# A nanobody against a cyanobacterial DUF3368 protein

The starting design was a 126-residue nanobody (VHH), modelled on a largely helical surface of a DUF3368 domain-containing protein from Cyanophyceae. Computation, not experiment, supplied every structure and binding verdict here.

Target sequence, possibly a single domain: MIDEQLGRQIAIEHNLKITGILGILIEAKRQGFIPLVKPILDDLINIAQFWVNPSLYNRILSIVRES

Starting binder: QVQLVESGGGLVQAGGSLRLSCAVSGRTFGIIYNGWFRQAPGKEREFVAGITSFSGRTYVADSAKGRFTISRDNAKNSVYLQMDSLKPEDTALYYCAALALKPSILTLVLTLPAYWGQGTQVTVSS

Predicted starting complex, target first:
Amino acid sequence: MIDEQLGRQIAIEHNLKITGILGILIEAKRQGFIPLVKPILDDLINIAQFWVNPSLYNRILSIVRES
Amino acid sequence: QVQLVESGGGLVQAGGSLRLSCAVSGRTFGIIYNGWFRQAPGKEREFVAGITSFSGRTYVADSAKGRFTISRDNAKNSVYLQMDSLKPEDTALYYCAALALKPSILTLVLTLPAYWGQGTQVTVSS
Repeated sequence: MIDEQLGRQIAIEHNLKITGILGILIEAKRQGFIPLVKPILDDLINIAQFWVNPSLYNRILSIVRES
Repeated sequence: QVQLVESGGGLVQAGGSLRLSCAVSGRTFGIIYNGWFRQAPGKEREFVAGITSFSGRTYVADSAKGRFTISRDNAKNSVYLQMDSLKPEDTALYYCAALALKPSILTLVLTLPAYWGQGTQVTVSS
């Protein structure tokens, strides 16, 4: 049975997509393109139904100093 | 893939008003944020106002707070900047910008997927 390996591969790909999006938001704030990450990140989670691990959510807000 | 065209700039006296328009075309469904920026000669480009695509939440820089309002018309694929109580210090080239996510975005972070217009001049005389 390969269900365990397929499930892990799907989780890895999702995590890579989320990490990429979060990196874009951090860089956009660093460049002054957006004033805040939190509202956009919250929109992605609450409206676009992206799932972000709560520990990662808090860490990202700490990194951009919006906690 | 996304094209932005600003209009509505011009010469106006202090205390006057202008409405800037930004027509957005191309692959617009991936846009998550639109912004207005300005650059005066010899200065760095600075944020003026922004609006989120999903919730429509708006942000205005402190220098423009209470005077400028950003809005969006999804039916026309347009973003607007209403500028009231204009001051000579608001004289600048104003740019519309968009941040867009692509379906296949990965963890590479070196190039921001941002799109810029060519700008529209606003000149405020005293």

Numbering runs sequentially along each chain, without an antibody scheme.

The binder surrounded the target's Phe33 with Tyr33 from CDR1, Ala97, Leu99, Leu112 and Ala114 from CDR3, and framework Phe37 and Trp116. CDR3 also covered the target's Ile21 and Ile24. In CDR2, Tyr59 lay along the target's Pro35, Leu36 and Pro39, while Thr52 and Ser55 hydrogen-bonded to the target's Asp43.

## The target's 33–40 stretch and Asp43

In the Ile32→Leu, Arg57→Lys variant, the predicted interaction with the target was weakened. The binder's Ile32 had grazed the target's Leu25 and Ile40, and its Arg57 had rested on the target's Pro39. Both mutations were conservative, yet the variant could not be placed reliably, leaving the cause unclear.

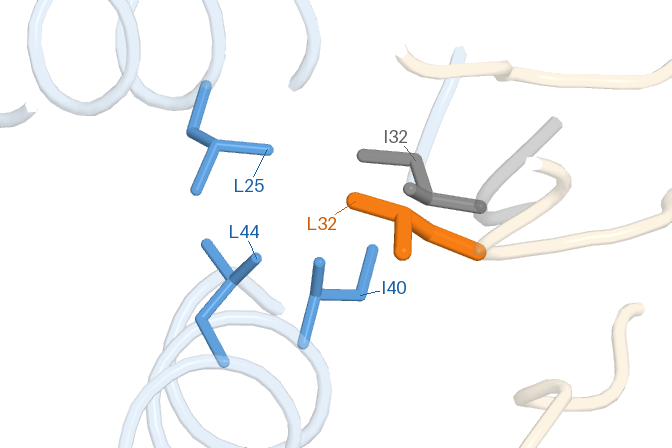
Ile32→Leu near the target's Leu25, Ile40 and Leu44, with the old side chain gray, the new one orange and target residues blue. These views use one predicted model apiece and draw its polar contacts as dashes; the discussion ignores those that don't recur across predictions.

Tyr33→Met, Leu106→Lys, Thr107→Leu and Ala114→Trp versus the running best: a large predicted advantage to the running best. No dependable pose emerged. The binder's Tyr33 had spanned the target's Phe33, Ile34, Pro35 and Ile40, and its Ala114 had also met that phenylalanine; the other mutated positions had contributed little contact. Losing the tyrosine ring or crowding the site with tryptophan could each have been responsible.

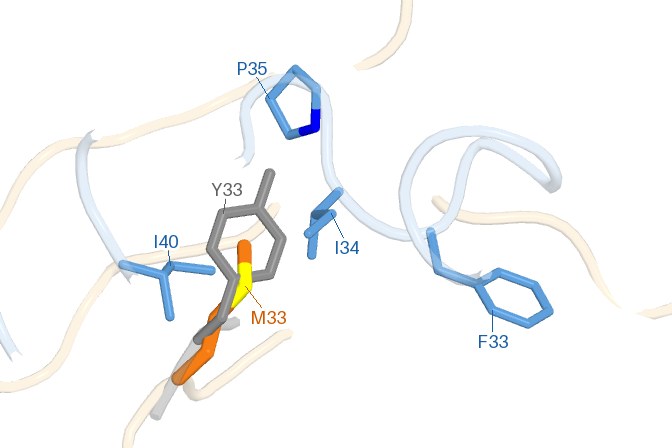
Tyr33→Met with the target's Phe33, Ile34, Pro35 and Ile40.

Against the target, the Ile32→Thr, Thr52→Ser, Ser55→Ile, Pro113→Ala variant was predicted to perform far worse than the running best. Its placement was uncertain. Isoleucine at binder position 55 lacked the hydroxyl that had bonded to the target's Asp43, a plausible cost. The binder's other Asp43 partner, Thr52, had also changed, as had Pro113 against the target's Ile24.

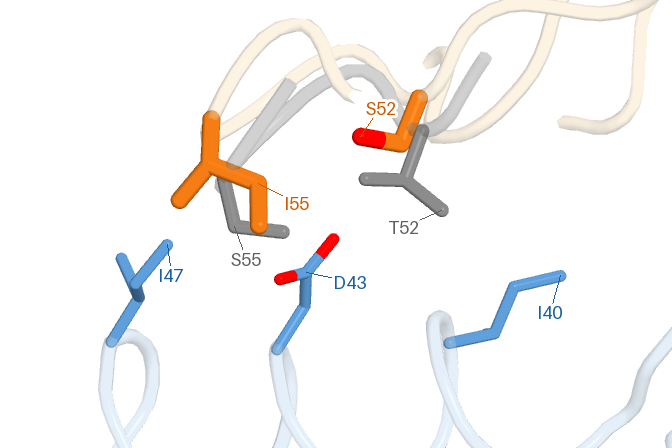
Ser55→Ile and Thr52→Ser with the target's Ile40, Asp43 and Ile47.

## CDR2 and CDR3 along the target's helices

Ile31→Thr, Phe54→Leu, Leu110→Phe and Pro113→Ser, spread over the binder's three CDRs, strengthened predicted binding. The pose shifted. The binder's Leu54 kept the target's Asp43 and Ile47 but let go of Ala48, while its Phe110 reached the target's Phe50 where leucine had touched nothing steadily. Binder position 113 left the target's Ile24, and position 31 remained unengaged. The binder's Leu112 gained the target's Ile21, and its Tyr33 lost the target's Phe33. The new aromatic contact may have helped, but was not isolated. This variant became the running best.

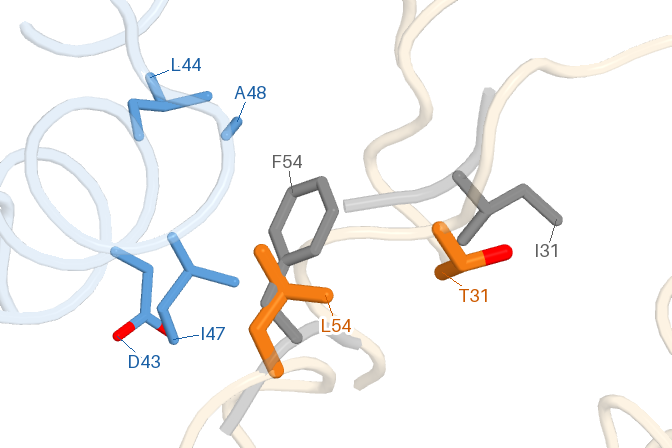
Phe54→Leu and Ile31→Thr with the target's Asp43, Leu44, Ile47 and Ala48.

Ser53→Ala with Ile105→Ala was expected to strengthen the complex. In the shifted pose, neither binder position touched the target consistently before or after mutation, so the contacts did not explain the gain. Both alanines were carried forward.

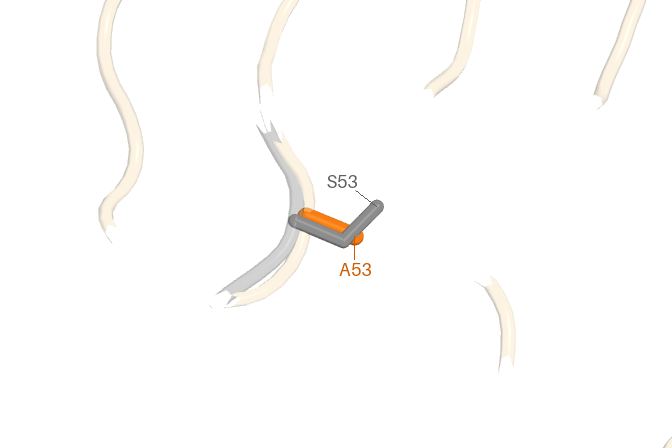
Ser53→Ala, with no target residue close enough to draw.

As a result of Ala98→Trp and Leu99→Phe, predicted affinity decreased. The binder's Phe99 met the target's Phe33 as leucine had, but Trp98 lacked even alanine's glancing contact there. The binder's Ala97 also lost that ring, and its Leu112 left the target's Ile21 and Leu25. Extra bulk may have displaced CDR3, outweighing gains that included a hydrogen bond from the binder's Thr52 to the target's Asp43.

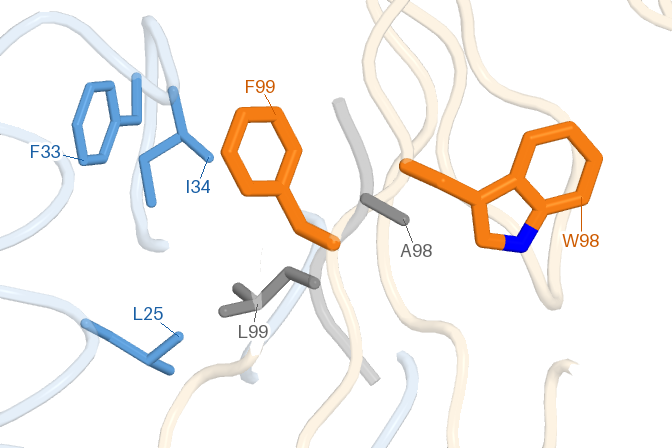
Leu99→Phe and Ala98→Trp with the target's Leu25, Phe33 and Ile34.

In the Ile32→Leu, Leu112→Lys variant, the modelled interaction was strengthened. The binder's Leu32 touched the target's Ile40 and Leu44, as isoleucine had by then, while Lys112 gave up leucine's hold on the target's Ile21, Ile24 and Leu25. The pose shifted again, bringing the binder's Leu99, Leu101 and Leu108 onto the target's Ile24, Ile21 and Gly20, respectively. Lysine, which prefers solvent, may have let CDR3 settle differently. Both mutations entered the running best, in which the binder's Phe110 lay against the target's Glu27, Ala28, Gln31 and Phe33.

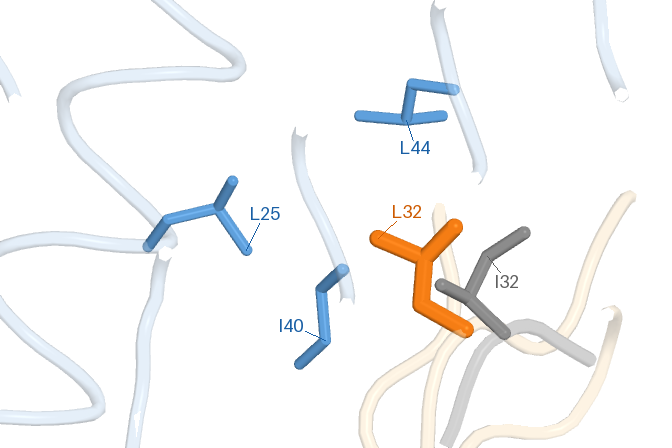
Ile32→Leu with the target's Leu25, Ile40 and Leu44.

## Around the target's Ile24, Phe33 and Ile40

Leu32→Ile, Tyr59→Val, Ala97→Val and Leu99→Phe versus the running best: the prediction heavily favored the running best. The binder's Ile32 lost the target's Leu44, and the short Val59 kept the target's Pro35 but not Leu36 or Pro39. The binder's Val97 and Phe99 both left the target's Phe33, with Phe99 also abandoning Ile24 for the target's Leu25, Ala28 and Ile34. All the replacements were hydrophobic, suggesting that shape mattered as well.

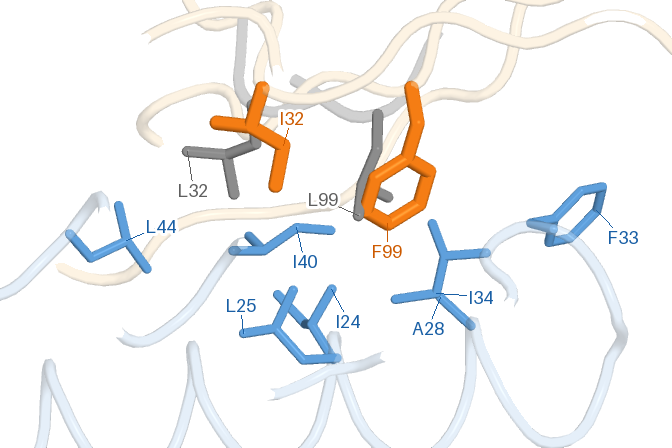
Leu99→Phe and Leu32→Ile with the target's Ile24, Leu25, Ala28, Phe33, Ile34, Ile40 and Leu44.

The Arg57→Trp, Ala98→Glu, Leu99→Gly, Val109→Tyr variant performed far worse than the running best in the prediction. No binding position could be trusted. Of these binder residues, only Leu99 had made firm contact, bridging the target's Ile24 and Phe33. Glycine removed that bridge and glutamate put a charge beside a nonpolar patch, either of which could have hurt.

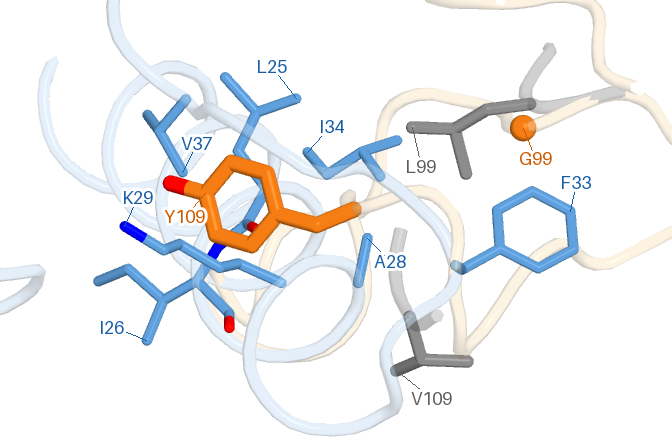
Leu99→Gly and Val109→Tyr, laid onto the earlier design's pose, with the target's Leu25, Ile26, Ala28, Lys29, Phe33, Ile34 and Val37.

Leu32→Ile in CDR1 and Val109→Thr in CDR3 left predicted binding about as it was. The binder's Ile32 kept the target's Ile40 but lost Leu44, while its Leu101 gained the target's Ile24. Thr109 of the binder brushed that same isoleucine, as valine had. The tie suggested that either isomer could serve at binder position 32, and that Leu112→Lys had driven the earlier gain. The running best stayed unchanged.

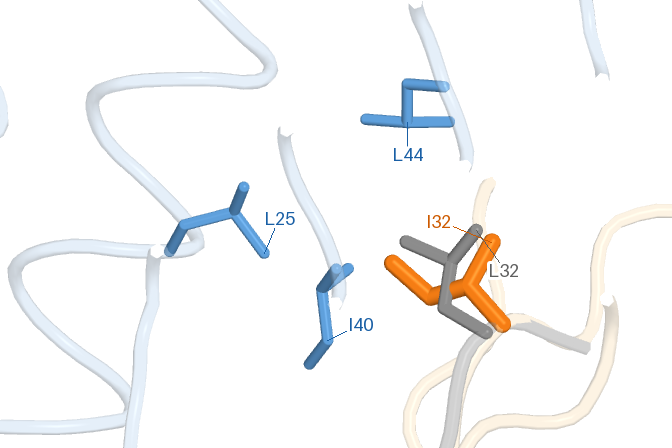
Leu32→Ile with the target's Leu25, Ile40 and Leu44.

Tyr33→Asp with Leu101→Phe was expected to weaken the complex greatly. The binder's Tyr33 had covered the target's Ile34, Pro35 and Ile40, and its Leu101 had touched the target's Ile21. The variant had no reliable pose. Aspartate is costly to bury among nonpolar residues and was the more obvious suspect, although the larger ring at binder position 101 could have contributed.

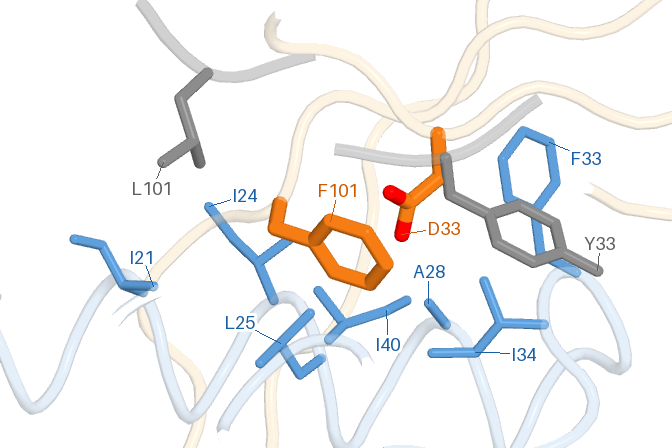
Tyr33→Asp and Leu101→Phe, laid onto the earlier design's pose, with the target's Ile21, Ile24, Leu25, Ala28, Phe33, Ile34 and Ile40.

## The target's 27–40 surface

As a result of Tyr33→Met, Arg57→Met, Tyr59→Leu and Phe110→Leu, computed affinity fell sharply. The mutations removed binder rings that together had covered much of the target from Glu27 to Ile40, along with an arginine that only skimmed the target's Pro39. Aliphatic side chains may have been poor substitutes for those flat faces, but without a convincing pose the effects could not be traced.

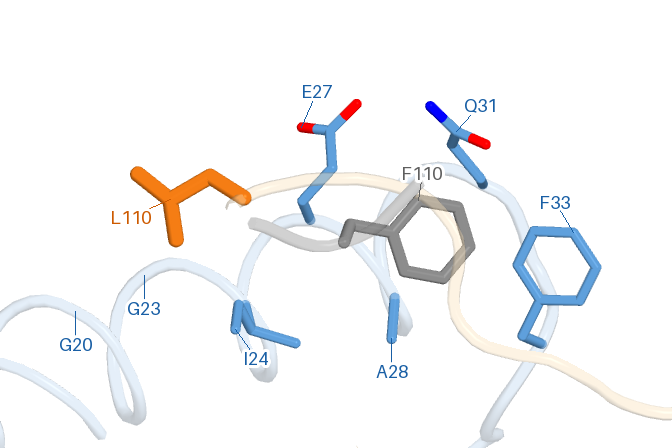
Phe110→Leu with the target's Gly20, Gly23, Ile24, Glu27, Ala28, Gln31 and Phe33.

In the Tyr59→Leu, Ala98→Gly variant, the predicted interaction was much weakened. The binder's Leu59 retained the target's Pro35 and Leu36 but missed Pro39, while its Gly98 grazed the target's Phe33 as alanine had. The binder's Leu32, Phe37 and Leu99 lost the target's Leu44, Gly32 and Ile24, respectively. Its Thr52 gained the target's Pro39 and Asp43 without rescuing the result. Aromatic rings stack well on proline, so losing tyrosine was a plausible cause, though glycine may also have loosened CDR3.

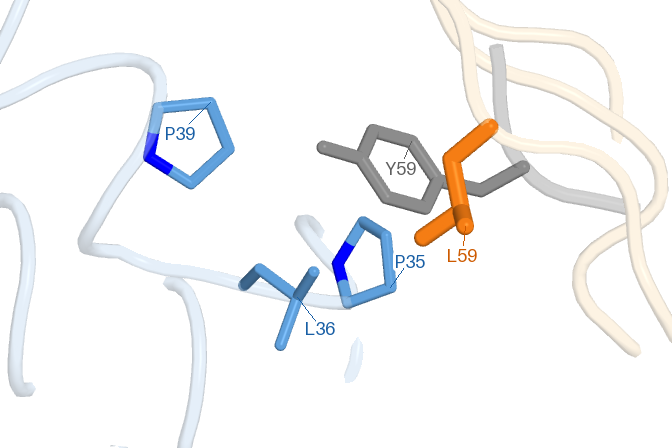
Tyr59→Leu with the target's Pro35, Leu36 and Pro39.

Arg57→Ile and Phe110→Ile versus the running best: predicted advantage to the running best. Binder position 57 stayed marginal beside the target's Pro39. The binder's Ile110 touched only the target's Ile24, giving up Glu27, Ala28, Gln31 and Phe33, although the binder's Leu99 picked up Ala28. The lost reach of the ring seemed the likelier cause.

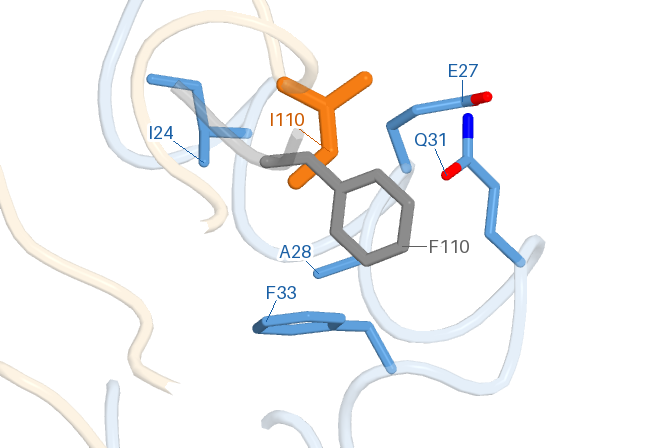
Phe110→Ile with the target's Ile24, Glu27, Ala28, Gln31 and Phe33.

Against the target, the Tyr33→Ile, Ala97→Phe variant was predicted to fare far worse than the running best. The binder's Ile33 held the target's Ile34 and Ile40 but lost Pro35. The binder's Phe97 still met the target's Phe33, but its Leu99 no longer did, and its Leu32 left the target's Leu44. One ring's removal may have uncovered the proline while the other's arrival crowded CDR3.

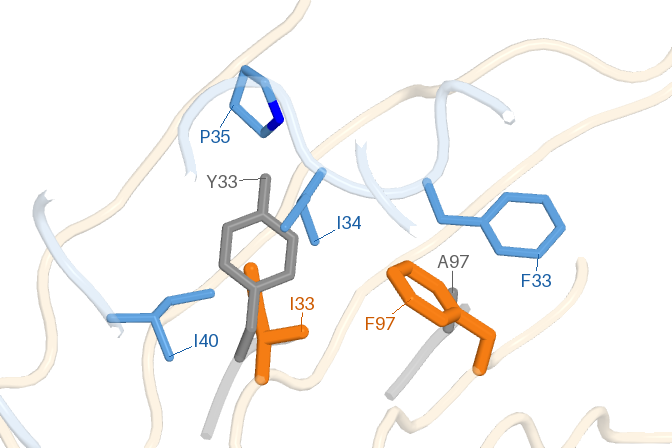
Tyr33→Ile and Ala97→Phe with the target's Phe33, Ile34, Pro35 and Ile40.

Leu54→Ile in CDR2 and Phe110→Val in CDR3 greatly weakened predicted binding. The binder's Ile54 kept the target's Asp43 and Ile47, whereas its Val110 reached only the target's Ile24. The binder's Leu32 and Leu108 also lost the target's Leu44 and Gly20, respectively. The resemblance to the Ile110 variant pointed toward the missing ring, without excluding an effect at binder position 54.

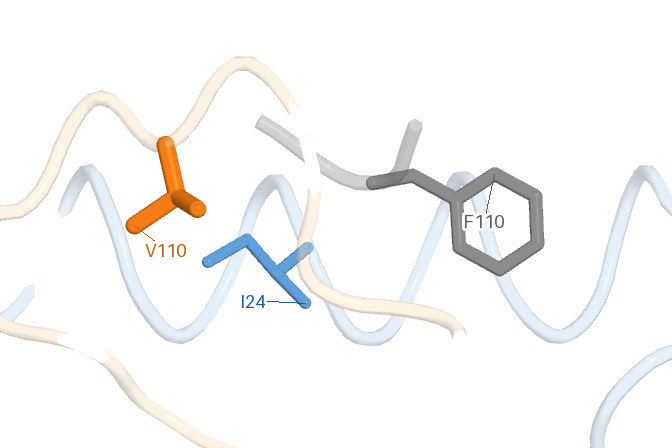
Phe110→Val with the target's Ile24, the old binder laid onto the new pose.

## The overall best and the target's preferences

The best design carried Ile31→Thr, Ile32→Leu, Ser53→Ala, Phe54→Leu, Ile105→Ala, Leu110→Phe, Leu112→Lys and Pro113→Ser. It was predicted to bind far better than the start, with a confidently modelled interface.

Final binder: QVQLVESGGGLVQAGGSLRLSCAVSGRTFGTLYNGWFRQAPGKEREFVAGITALSGRTYVADSAKGRFTISRDNAKNSVYLQMDSLKPEDTALYYCAALALKPSALTLVFTKSAYWGQGTQVTVSS

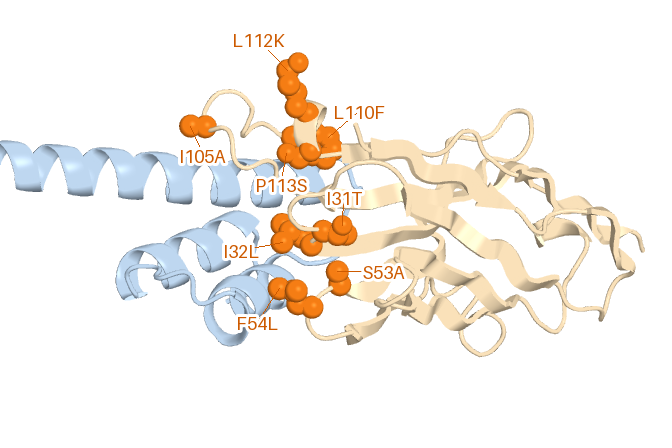
The whole final complex, target pale blue and binder pale orange, with side chains that differ from the start as orange spheres.

Mutations always came in groups, so the preferences at single positions remained inferences. The predictions favored aromatic rings at three binder sites: Tyr33 over the target's Ile34, Pro35 and Ile40; Tyr59 along the target's Pro35, Leu36 and Pro39; and Phe110 across the target's Glu27, Ala28, Gln31 and Phe33.

Around the target's Phe33, they favored small binder residues at 97, 98 and 114, with Leu99 bridging to the target's Ile24 and the framework's Phe37 and Trp116 alongside. Binder leucines at 101 and 108 covered the target's 20–24 stretch, while position 112 apparently did better as an unengaged lysine. The target's Asp43 was served by the binder's Ser55 hydroxyl and neighboring Leu54, and the target's Ile40 by leucine or isoleucine at binder position 32.

The predictions disfavored variants that replaced any of those three rings, added bulk at binder positions 97–99, stripped Leu99 to glycine, or placed acidic side chains against the nonpolar surface.